# Reading a nanobody interface on a fungal SMP domain protein

The surface this nanobody covers is made of several helices and the loops beside them, with nonpolar side chains set among small polar residues and lysines. It belongs to an SMP domain-containing protein from Sordariomycetidae, and the sequence shown may be just one domain. Every structure and outcome here comes from computation, not experiment.

Target sequence: MSTTEQQQLPSREELQQRAVEGHPITTDEVSKIAKTEAELTDGRGPIAGGVAATAQSLKAKQEHFIEVASEVSHKPVNEVTREDAAAVESAEARLLGHRPPKGSTAATIQSIADKNERLMSETKEES

Starting nanobody: QVQLQESGGGLVQAGGSLRLSCAASGNISGISSMGWYRQAPGKEREFVAAIAGGRFTLYADSVKGRFTISRDNAKNTVYLQMNSLKPEDTAVYYCASIDDDYWGQGTQVTVSS

Predicted complex (target, then binder):
Amino acid sequence: MSTTEQQQLPSREELQQRAVEGHPITTDEVSKIAKTEAELTDGRGPIAGGVAATAQSLKAKQEHFIEVASEVSHKPVNEVTREDAAAVESAEARLLGHRPPKGSTAATIQSIADKNERLMSETKEES
Amino acid sequence: QVQLQESGGGLVQAGGSLRLSCAASGNISGISSMGWYRQAPGKEREFVAAIAGGRFTLYADSVKGRFTISRDNAKNTVYLQMNSLKPEDTAVYYCASIDDDYWGQGTQVTVSS
Repeated sequence: MSTTEQQQLPSREELQQRAVEGHPITTDEVSKIAKTEAELTDGRGPIAGGVAATAQSLKAKQEHFIEVASEVSHKPVNEVTREDAAAVESAEARLLGHRPPKGSTAATIQSIADKNERLMSETKEES
Repeated sequence: QVQLQESGGGLVQAGGSLRLSCAASGNISGISSMGWYRQAPGKEREFVAAIAGGRFTLYADSVKGRFTISRDNAKNTVYLQMNSLKPEDTAVYYCASIDDDYWGQGTQVTVSS
């Protein structure tokens, strides 16, 4: 049985899992996927909703999530707010395809924001 | 039920380095975000660093560029690499679960001038 073992397409689930785990989807990888997909469609070009389109969409969502999270990471930690956590949650949810679970970046930032508010309140009320 | 055990504290001269370790044990299936806090004599406990289940990290401004948090999921261990230590870094360092209210017992770090 002769097979074209060269550069099989990853599944959409595989791409999403890699992106969720924090492995960057690079421009080179998207280009490689697009080339392989085009070869499998006899050069008719990319398919709407195909693997290349999925990879490009995930790359864009991942880049946006990283940008939003990075903005939070550059703030003084005591200035991290619940609004910051909500912004990260929105970006992370778009990447994940569902609400971020416990231990996610958004959940971690939320927990830090909550502790900041609690520590500030307790300090003022102690006196 | 989760136990967090810090190690690696000690006495070091200013400019020196230490690496703290935090080993997690027990029912850790729900624990994925970990961090470090510290409390100096006469001061309130303050945030130092956190690492989420993925690759996200966050640092207090006073330690950015000098401290690095990392994790080894195979060992259920989180590390805090502390470089360019200052006397102001002297404190008891506590490992904590960010998502829950689990704390270690702390490890003393003393930085002499």

Residues are numbered sequentially along each chain, not by an antibody scheme. Each candidate carries one substitution in the nanobody and is compared with the baseline, the best design up to that point. CDR1, CDR2 and CDR3 are the nanobody's binding loops.

## Leu58Tyr

What happens when this CDR2 leucine becomes tyrosine? Predicted binding is much weaker. Leucine rests against the target's Ser73 and Ile112, whereas the tyrosine candidate has no reliable pose. The larger ring may not fit between them.

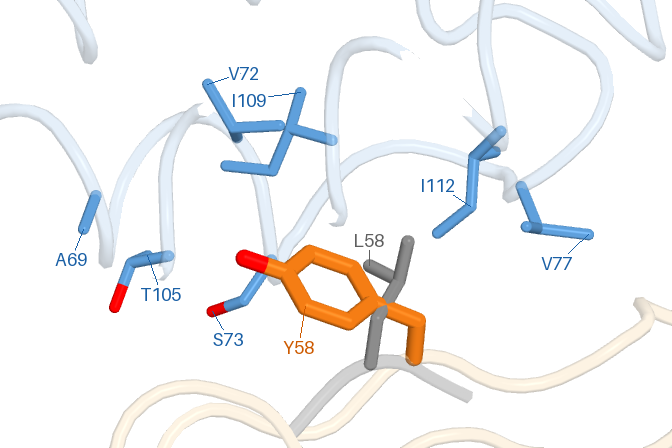
Leu58Tyr near the target's Ser73 and Ile112, with the old side chain in gray, the new one in orange and target residues in blue. Only one of the repeated predictions is pictured each time, with dashes for its possible hydrogen bonds; the description keeps to bonds found in a majority of the models.

## Ser33Leu

How does leucine fare at this CDR1 position? The substitution is computed to be strongly unfavorable. Serine hydrogen-bonds to the target's Thr108 and Gly103 backbone, and sits against Thr108. Leucine gives no dependable pose, perhaps because it adds bulk while removing the hydroxyl.

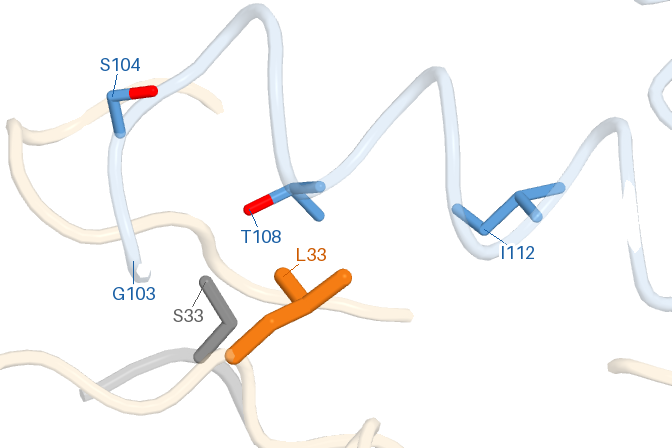
Ser33Leu, overlaid on the earlier design's pose, near the target's Gly103 and Thr108.

## Leu58Asn

Does asparagine suit position 58? This candidate is expected to be a far weaker binder. Its pose is uncertain, with a polar amide replacing the leucine that meets the target's Ser73 and Ile112. Together with tyrosine, this suggests that both size and nonpolar character matter here.

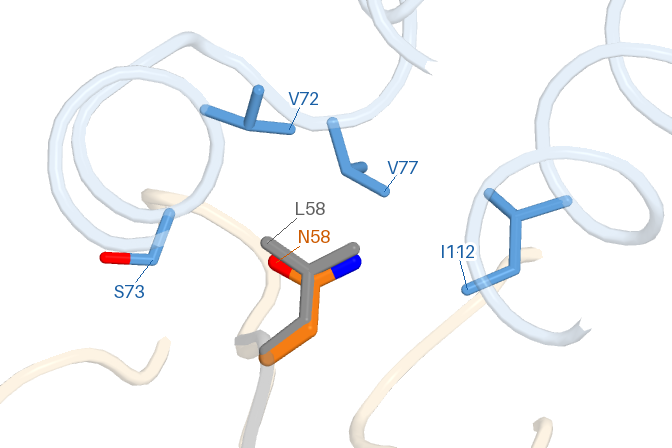
Leu58Asn, overlaid on the earlier design's pose, near the target's Ser73 and Ile112.

## Phe56Thr

What does threonine do in place of this CDR2 phenylalanine? Predicted binding is weaker. The ring spans the target's Ala69, Ser73, Thr105 and Ile109, while threonine touches and hydrogen-bonds to Thr105 alone. The nanobody's Leu58 picks up Ile109, but its Arg55 and Asp99 lose contacts. The new bond apparently cannot replace broad packing.

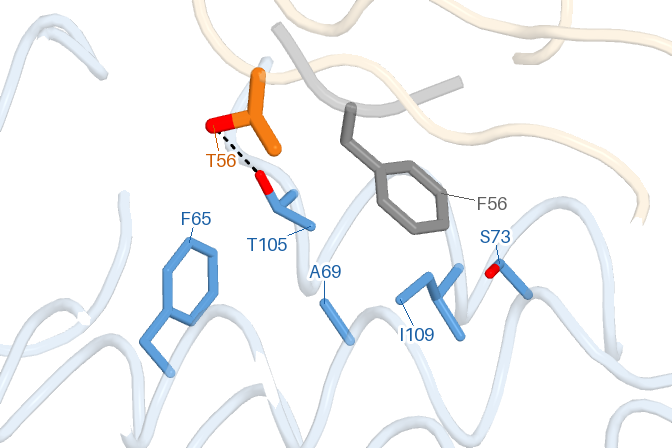
Phe56Thr with the target's Ala69, Ser73, Thr105 and Ile109.

## Phe56His

And histidine at position 56? It is computed to be unfavorable. Of phenylalanine's target partners, only Thr105 remains. The nanobody's Leu58 shifts from the target's Ser73 to Ile109, and its Gly30 backbone bonds to the target's Lys102. A smaller, more polar ring probably covers this patch poorly.

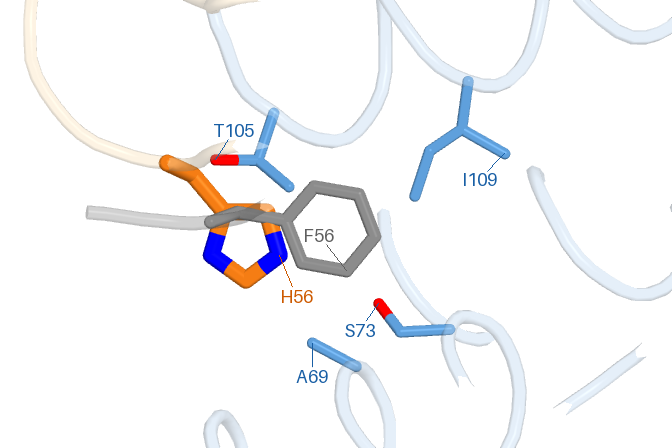
Phe56His with the target's Ala69, Ser73, Thr105 and Ile109.

## Arg55Ser

What follows from shortening this CDR2 arginine to serine? Predicted binding is essentially unchanged, and the baseline stays. Arginine lies against the target's Gly22 and hydrogen-bonds to its backbone, while serine makes no lasting contact. Those arginine interactions seem to contribute little.

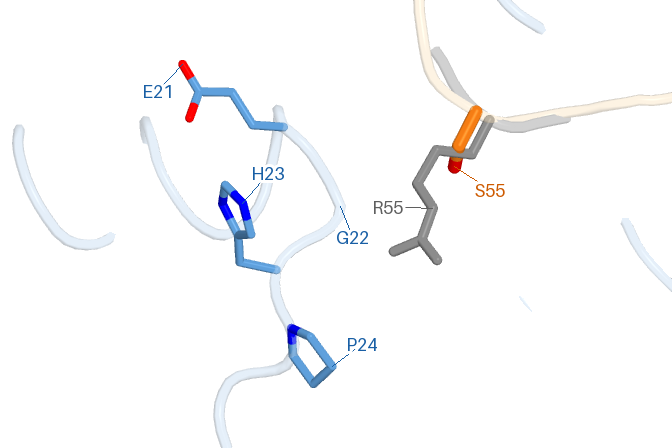
Arg55Ser beside the target's Glu21, Gly22 and His23.

## Gly54His

How does histidine compare with this CDR2 glycine? The candidate is expected to be a stronger binder and becomes the baseline. Glycine has no persistent target contact, but histidine leans on the target's Glu21. Its polar ring plausibly extends the interface in a way that suits an acidic neighbor.

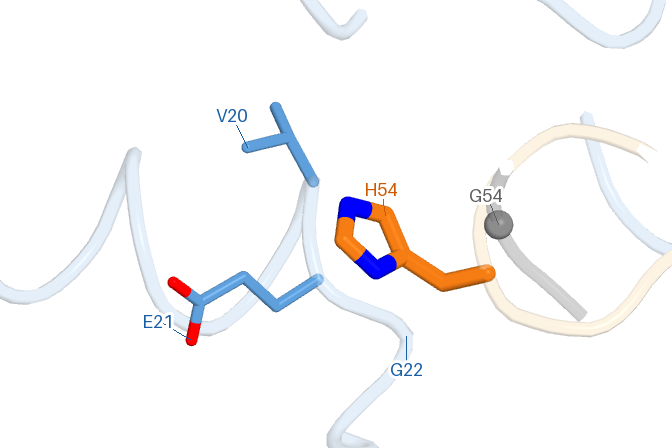
Gly54His beside the target's Val20, Glu21 and Gly22.

## Phe56Tyr

What is the effect of adding a hydroxyl to the nanobody's Phe56? Predicted binding is far weaker. Phenylalanine fits against the target's Ala69, Ser73, Thr105 and Ile109, yet tyrosine yields no trustworthy pose. The hydroxyl may be crowded or buried without a partner.

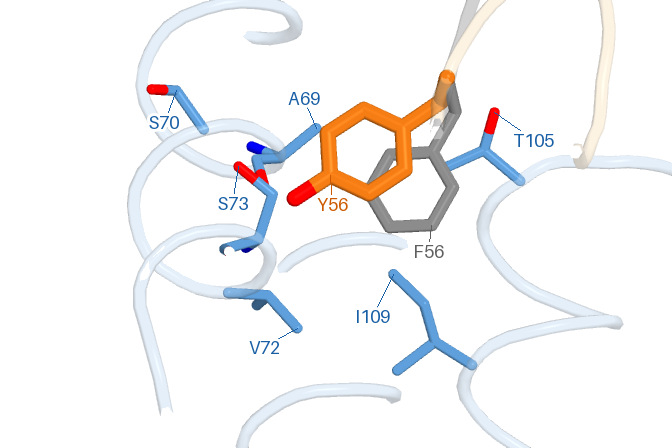
Phe56Tyr, overlaid on the earlier design's pose, near the target's Ala69, Ser73, Thr105 and Ile109.

## Ile98Lys

How does lysine do at this CDR3 position? It is computed to be highly unfavorable. Isoleucine touches the target's Thr108, and with lysine the complex cannot be placed reliably. Repulsion from the target's nearby Lys102 and Lys115 is one possible reason.

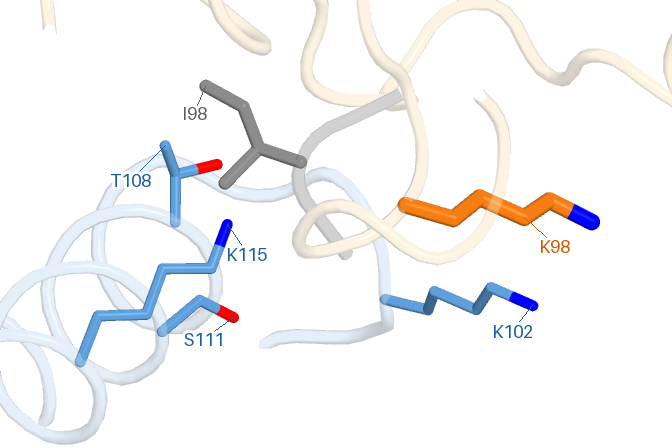
Ile98Lys, overlaid on the earlier design's pose, near the target's Lys102, Thr108 and Lys115.

## Ile98Asn

What about asparagine at position 98? Predicted binding is about the same, so isoleucine stays. Asparagine gives up the target's Thr108 and only grazes Lys102 and Gly103. The nanobody's His54 and Lys64 gain hydrogen bonds while its Gly53 and Asp99 lose them. Isoleucine's packing thus looks dispensable, which points to charge or length as lysine's problem.

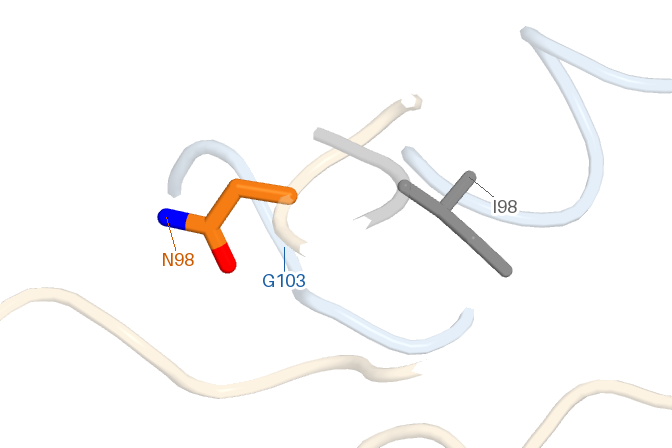
Ile98Asn near the target's Gly103, with the old nanobody overlaid on the new pose.

## Ser33Arg

What does arginine bring to position 33? A much weaker binder is expected. In this baseline, serine nestles against the target's Gly103 and Thr108 and hydrogen-bonds to the latter. Arginine, like leucine, leaves the pose unresolved. Since the two differ so much in polarity, lack of room is a likely shared cause.

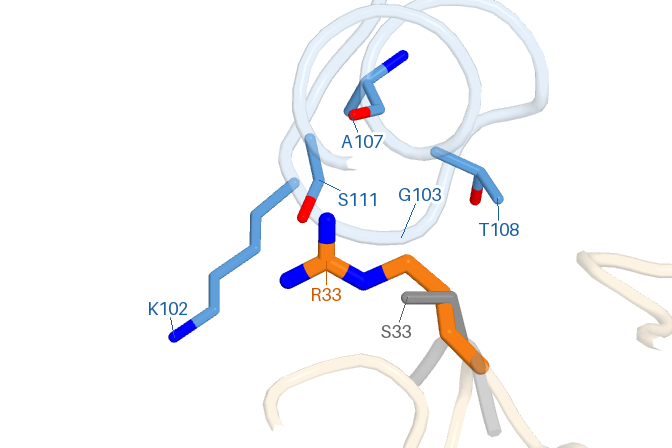
Ser33Arg near the target's Gly103, Ala107 and Thr108.

## Phe56Leu

How does leucine perform at position 56? The substitution is computed to be very unfavorable. No convincing pose emerges without the ring that covers the target's Ala69, Ser73, Thr105 and Ile109. Being nonpolar is apparently not enough, although the contacts do not explain why leucine fares worse than threonine or histidine.

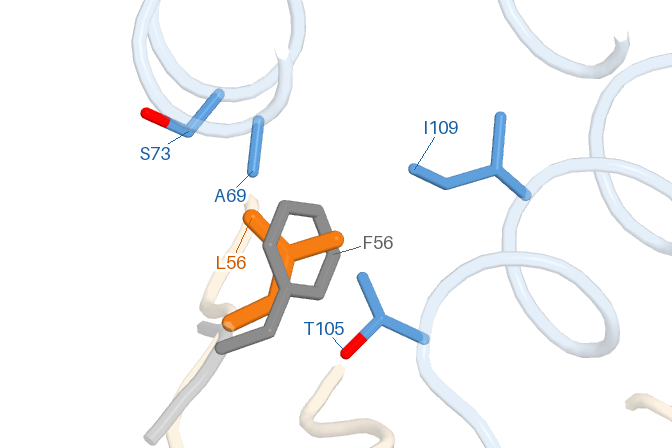
Phe56Leu with the target's Ala69, Ser73, Thr105 and Ile109.

## Asp99Glu

What comes of lengthening this CDR3 aspartate to glutamate? Predicted binding is stronger, and Glu99 joins His54 in the baseline. Both acids lie against the target's Lys102 and hydrogen-bond to its Gly103 backbone. Glutamate trades a bond to Ser111 for packing on Ala107, while the nanobody's Phe47 loses the target's Ile112. The extra methylene may seat the acid more comfortably.

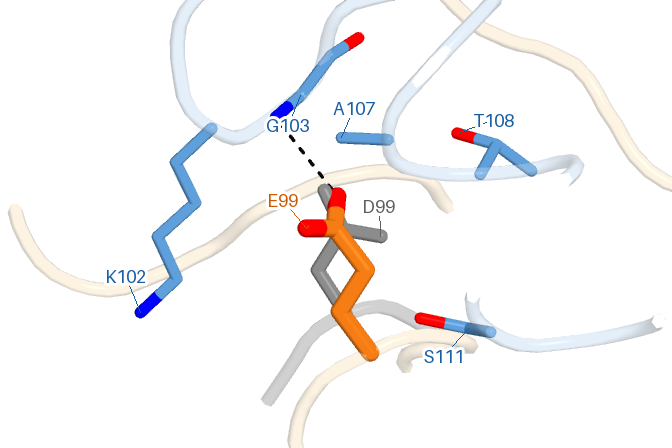
Asp99Glu with the target's Lys102, Gly103, Ala107 and Ser111.

## Gly30Ser

Does serine at this CDR1 position make a difference? It is computed to be roughly neutral and is not kept. Glycine only brushes the target's Lys102, whereas serine bonds to it through its backbone. The nanobody's Phe47 and Ile98 also reach the target's Ile112 and Lys115, respectively, so added contacts need not improve a prediction.

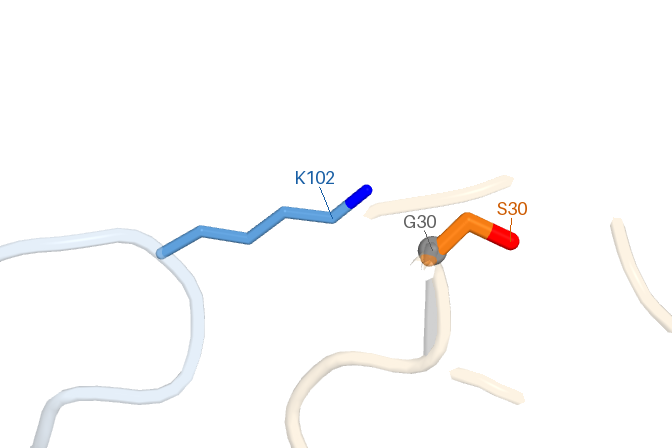
Gly30Ser beside the target's Lys102.

## Ser32Gly

What happens when this CDR1 serine becomes glycine? The substitution is computed to be favorable and enters the baseline. Both residues merely skim the target's Lys102 and Gly103. Elsewhere, the nanobody's Asp101 forms a salt bridge with the target's Lys115, its Ile98 leaves Thr108 and makes a backbone bond to Lys115, and its Phe47 regains Ile112. Glycine's flexibility may let the loops settle differently, making the benefit indirect.

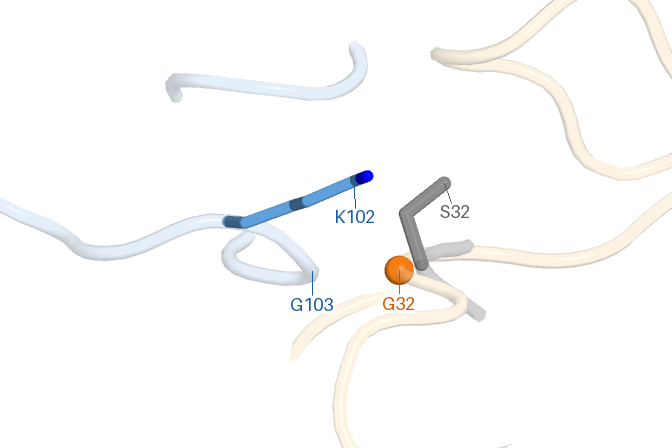
Ser32Gly near the target's Lys102 and Gly103.

## Gly30Leu

How does leucine behave at position 30? Predicted binding holds about level, and glycine stays. Either residue now bonds to the target's Lys102 through its backbone, which needs no particular side chain. The nanobody's Ile98 gains packing on the target's Thr108 and Ile112, but its Phe47 loses Ile112 and its Asp101 salt bridge disappears.

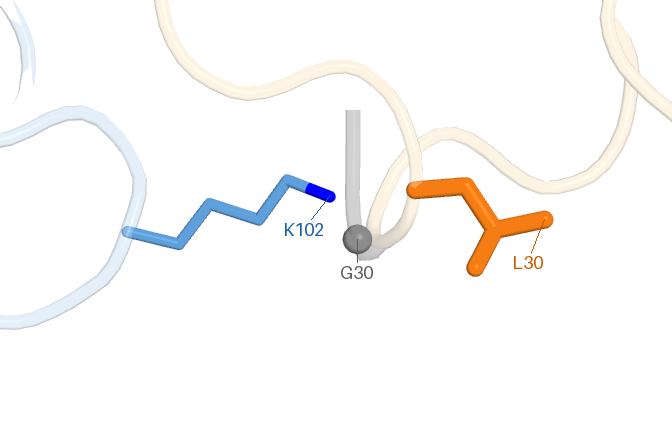
Gly30Leu beside the target's Lys102.

## Gly30Gln

And glutamine at position 30? The candidate is expected to bind much like the baseline, which is retained. The backbone bond to the target's Lys102 persists. The nanobody's Ile98 again gains packing, while its Lys64 and Asp101 lose their links to the target's Ser73 and Lys115. Side-chain identity seems to matter little here.

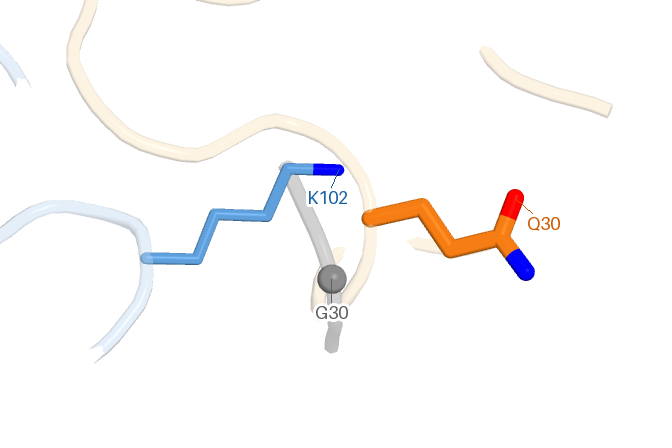
Gly30Gln beside the target's Lys102.

## Arg55Tyr

What does tyrosine do at position 55? Predicted binding hardly moves, so arginine remains. In this baseline, arginine touches the target's Gly22 and bonds to His23 and the Glu21 backbone. Tyrosine keeps Gly22, reaches Gln62, Phe65 and Ile66, and bonds to Gln62 and the Ala19 backbone. Losses elsewhere, including the nanobody's Gly53 bond to the target's Gly103, may offset that wider reach.

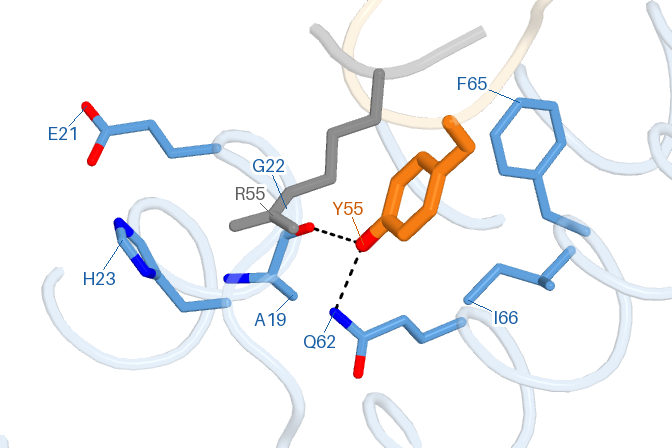
Arg55Tyr with the target's Ala19, Glu21, Gly22, His23, Gln62, Phe65 and Ile66.

## Asp100Trp

How does tryptophan compare with this CDR3 aspartate? The candidate is expected to be a weaker binder and is set aside. Aspartate forms a salt bridge with the target's Lys102, which tryptophan scarcely touches. The nanobody's His54 also moves from the target's Glu21 to Phe65 and Glu92, and its Ile98 loses the bond to Lys115. Losing the charge pair is the simplest explanation.

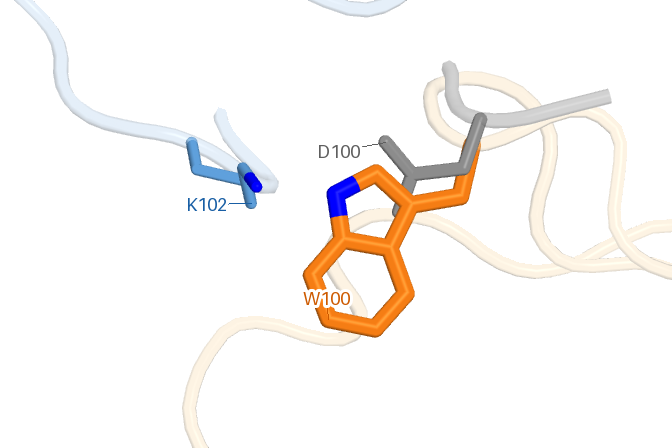
Asp100Trp beside the target's Lys102.

## The resulting design

The best design carries Ser32Gly, Gly54His and Asp99Glu. Its predicted binding is much stronger than that of the starting nanobody, and its interface is modelled with confidence.

Final nanobody: QVQLQESGGGLVQAGGSLRLSCAASGNISGIGSMGWYRQAPGKEREFVAAIAGHRFTLYADSVKGRFTISRDNAKNTVYLQMNSLKPEDTAVYYCASIEDDYWGQGTQVTVSS

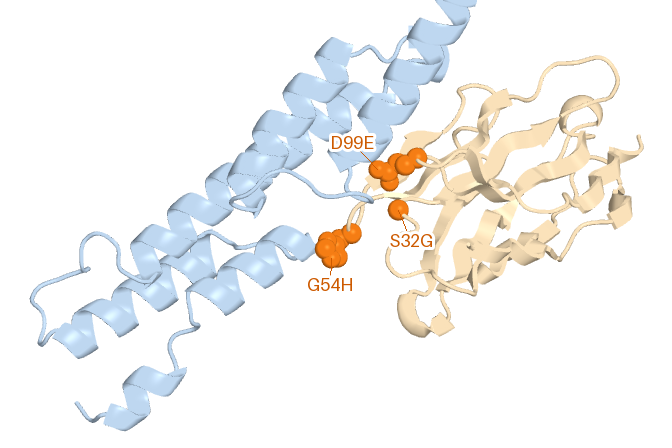
The whole final complex, with the target in pale blue, the nanobody in pale orange and side chains that differ from the start as orange spheres.

## What this target wants from a binder

The predictions favor a closely fitted nonpolar center. The nanobody's Phe56 covers the target's Ala69, Ser73, Thr105 and Ile109, and threonine, histidine, tyrosine and leucine all lower predicted binding. Next to it, Leu58, ending up against the target's Ser73 and Val77, is preferred to tyrosine or asparagine. Position 33 appears to need a small residue such as serine that can hydrogen-bond to the target's Thr108.

Around the target's lysines, the predictions favor acids in CDR3: Glu99 and Asp100 at Lys102, and Asp101 at Lys115, though position 101 is never varied. They also favor histidine at 54, against the target's Val20 and Glu21, and glycine at 32. Positions 30 and 55 accept every replacement tried without a clear gain, and position 98 accepts asparagine.

The changes to avoid, on these predictions, are bulk at 33, a different shape or added polarity at 56 and 58, lysine at 98, and trading the acid at 100 for a large aromatic ring.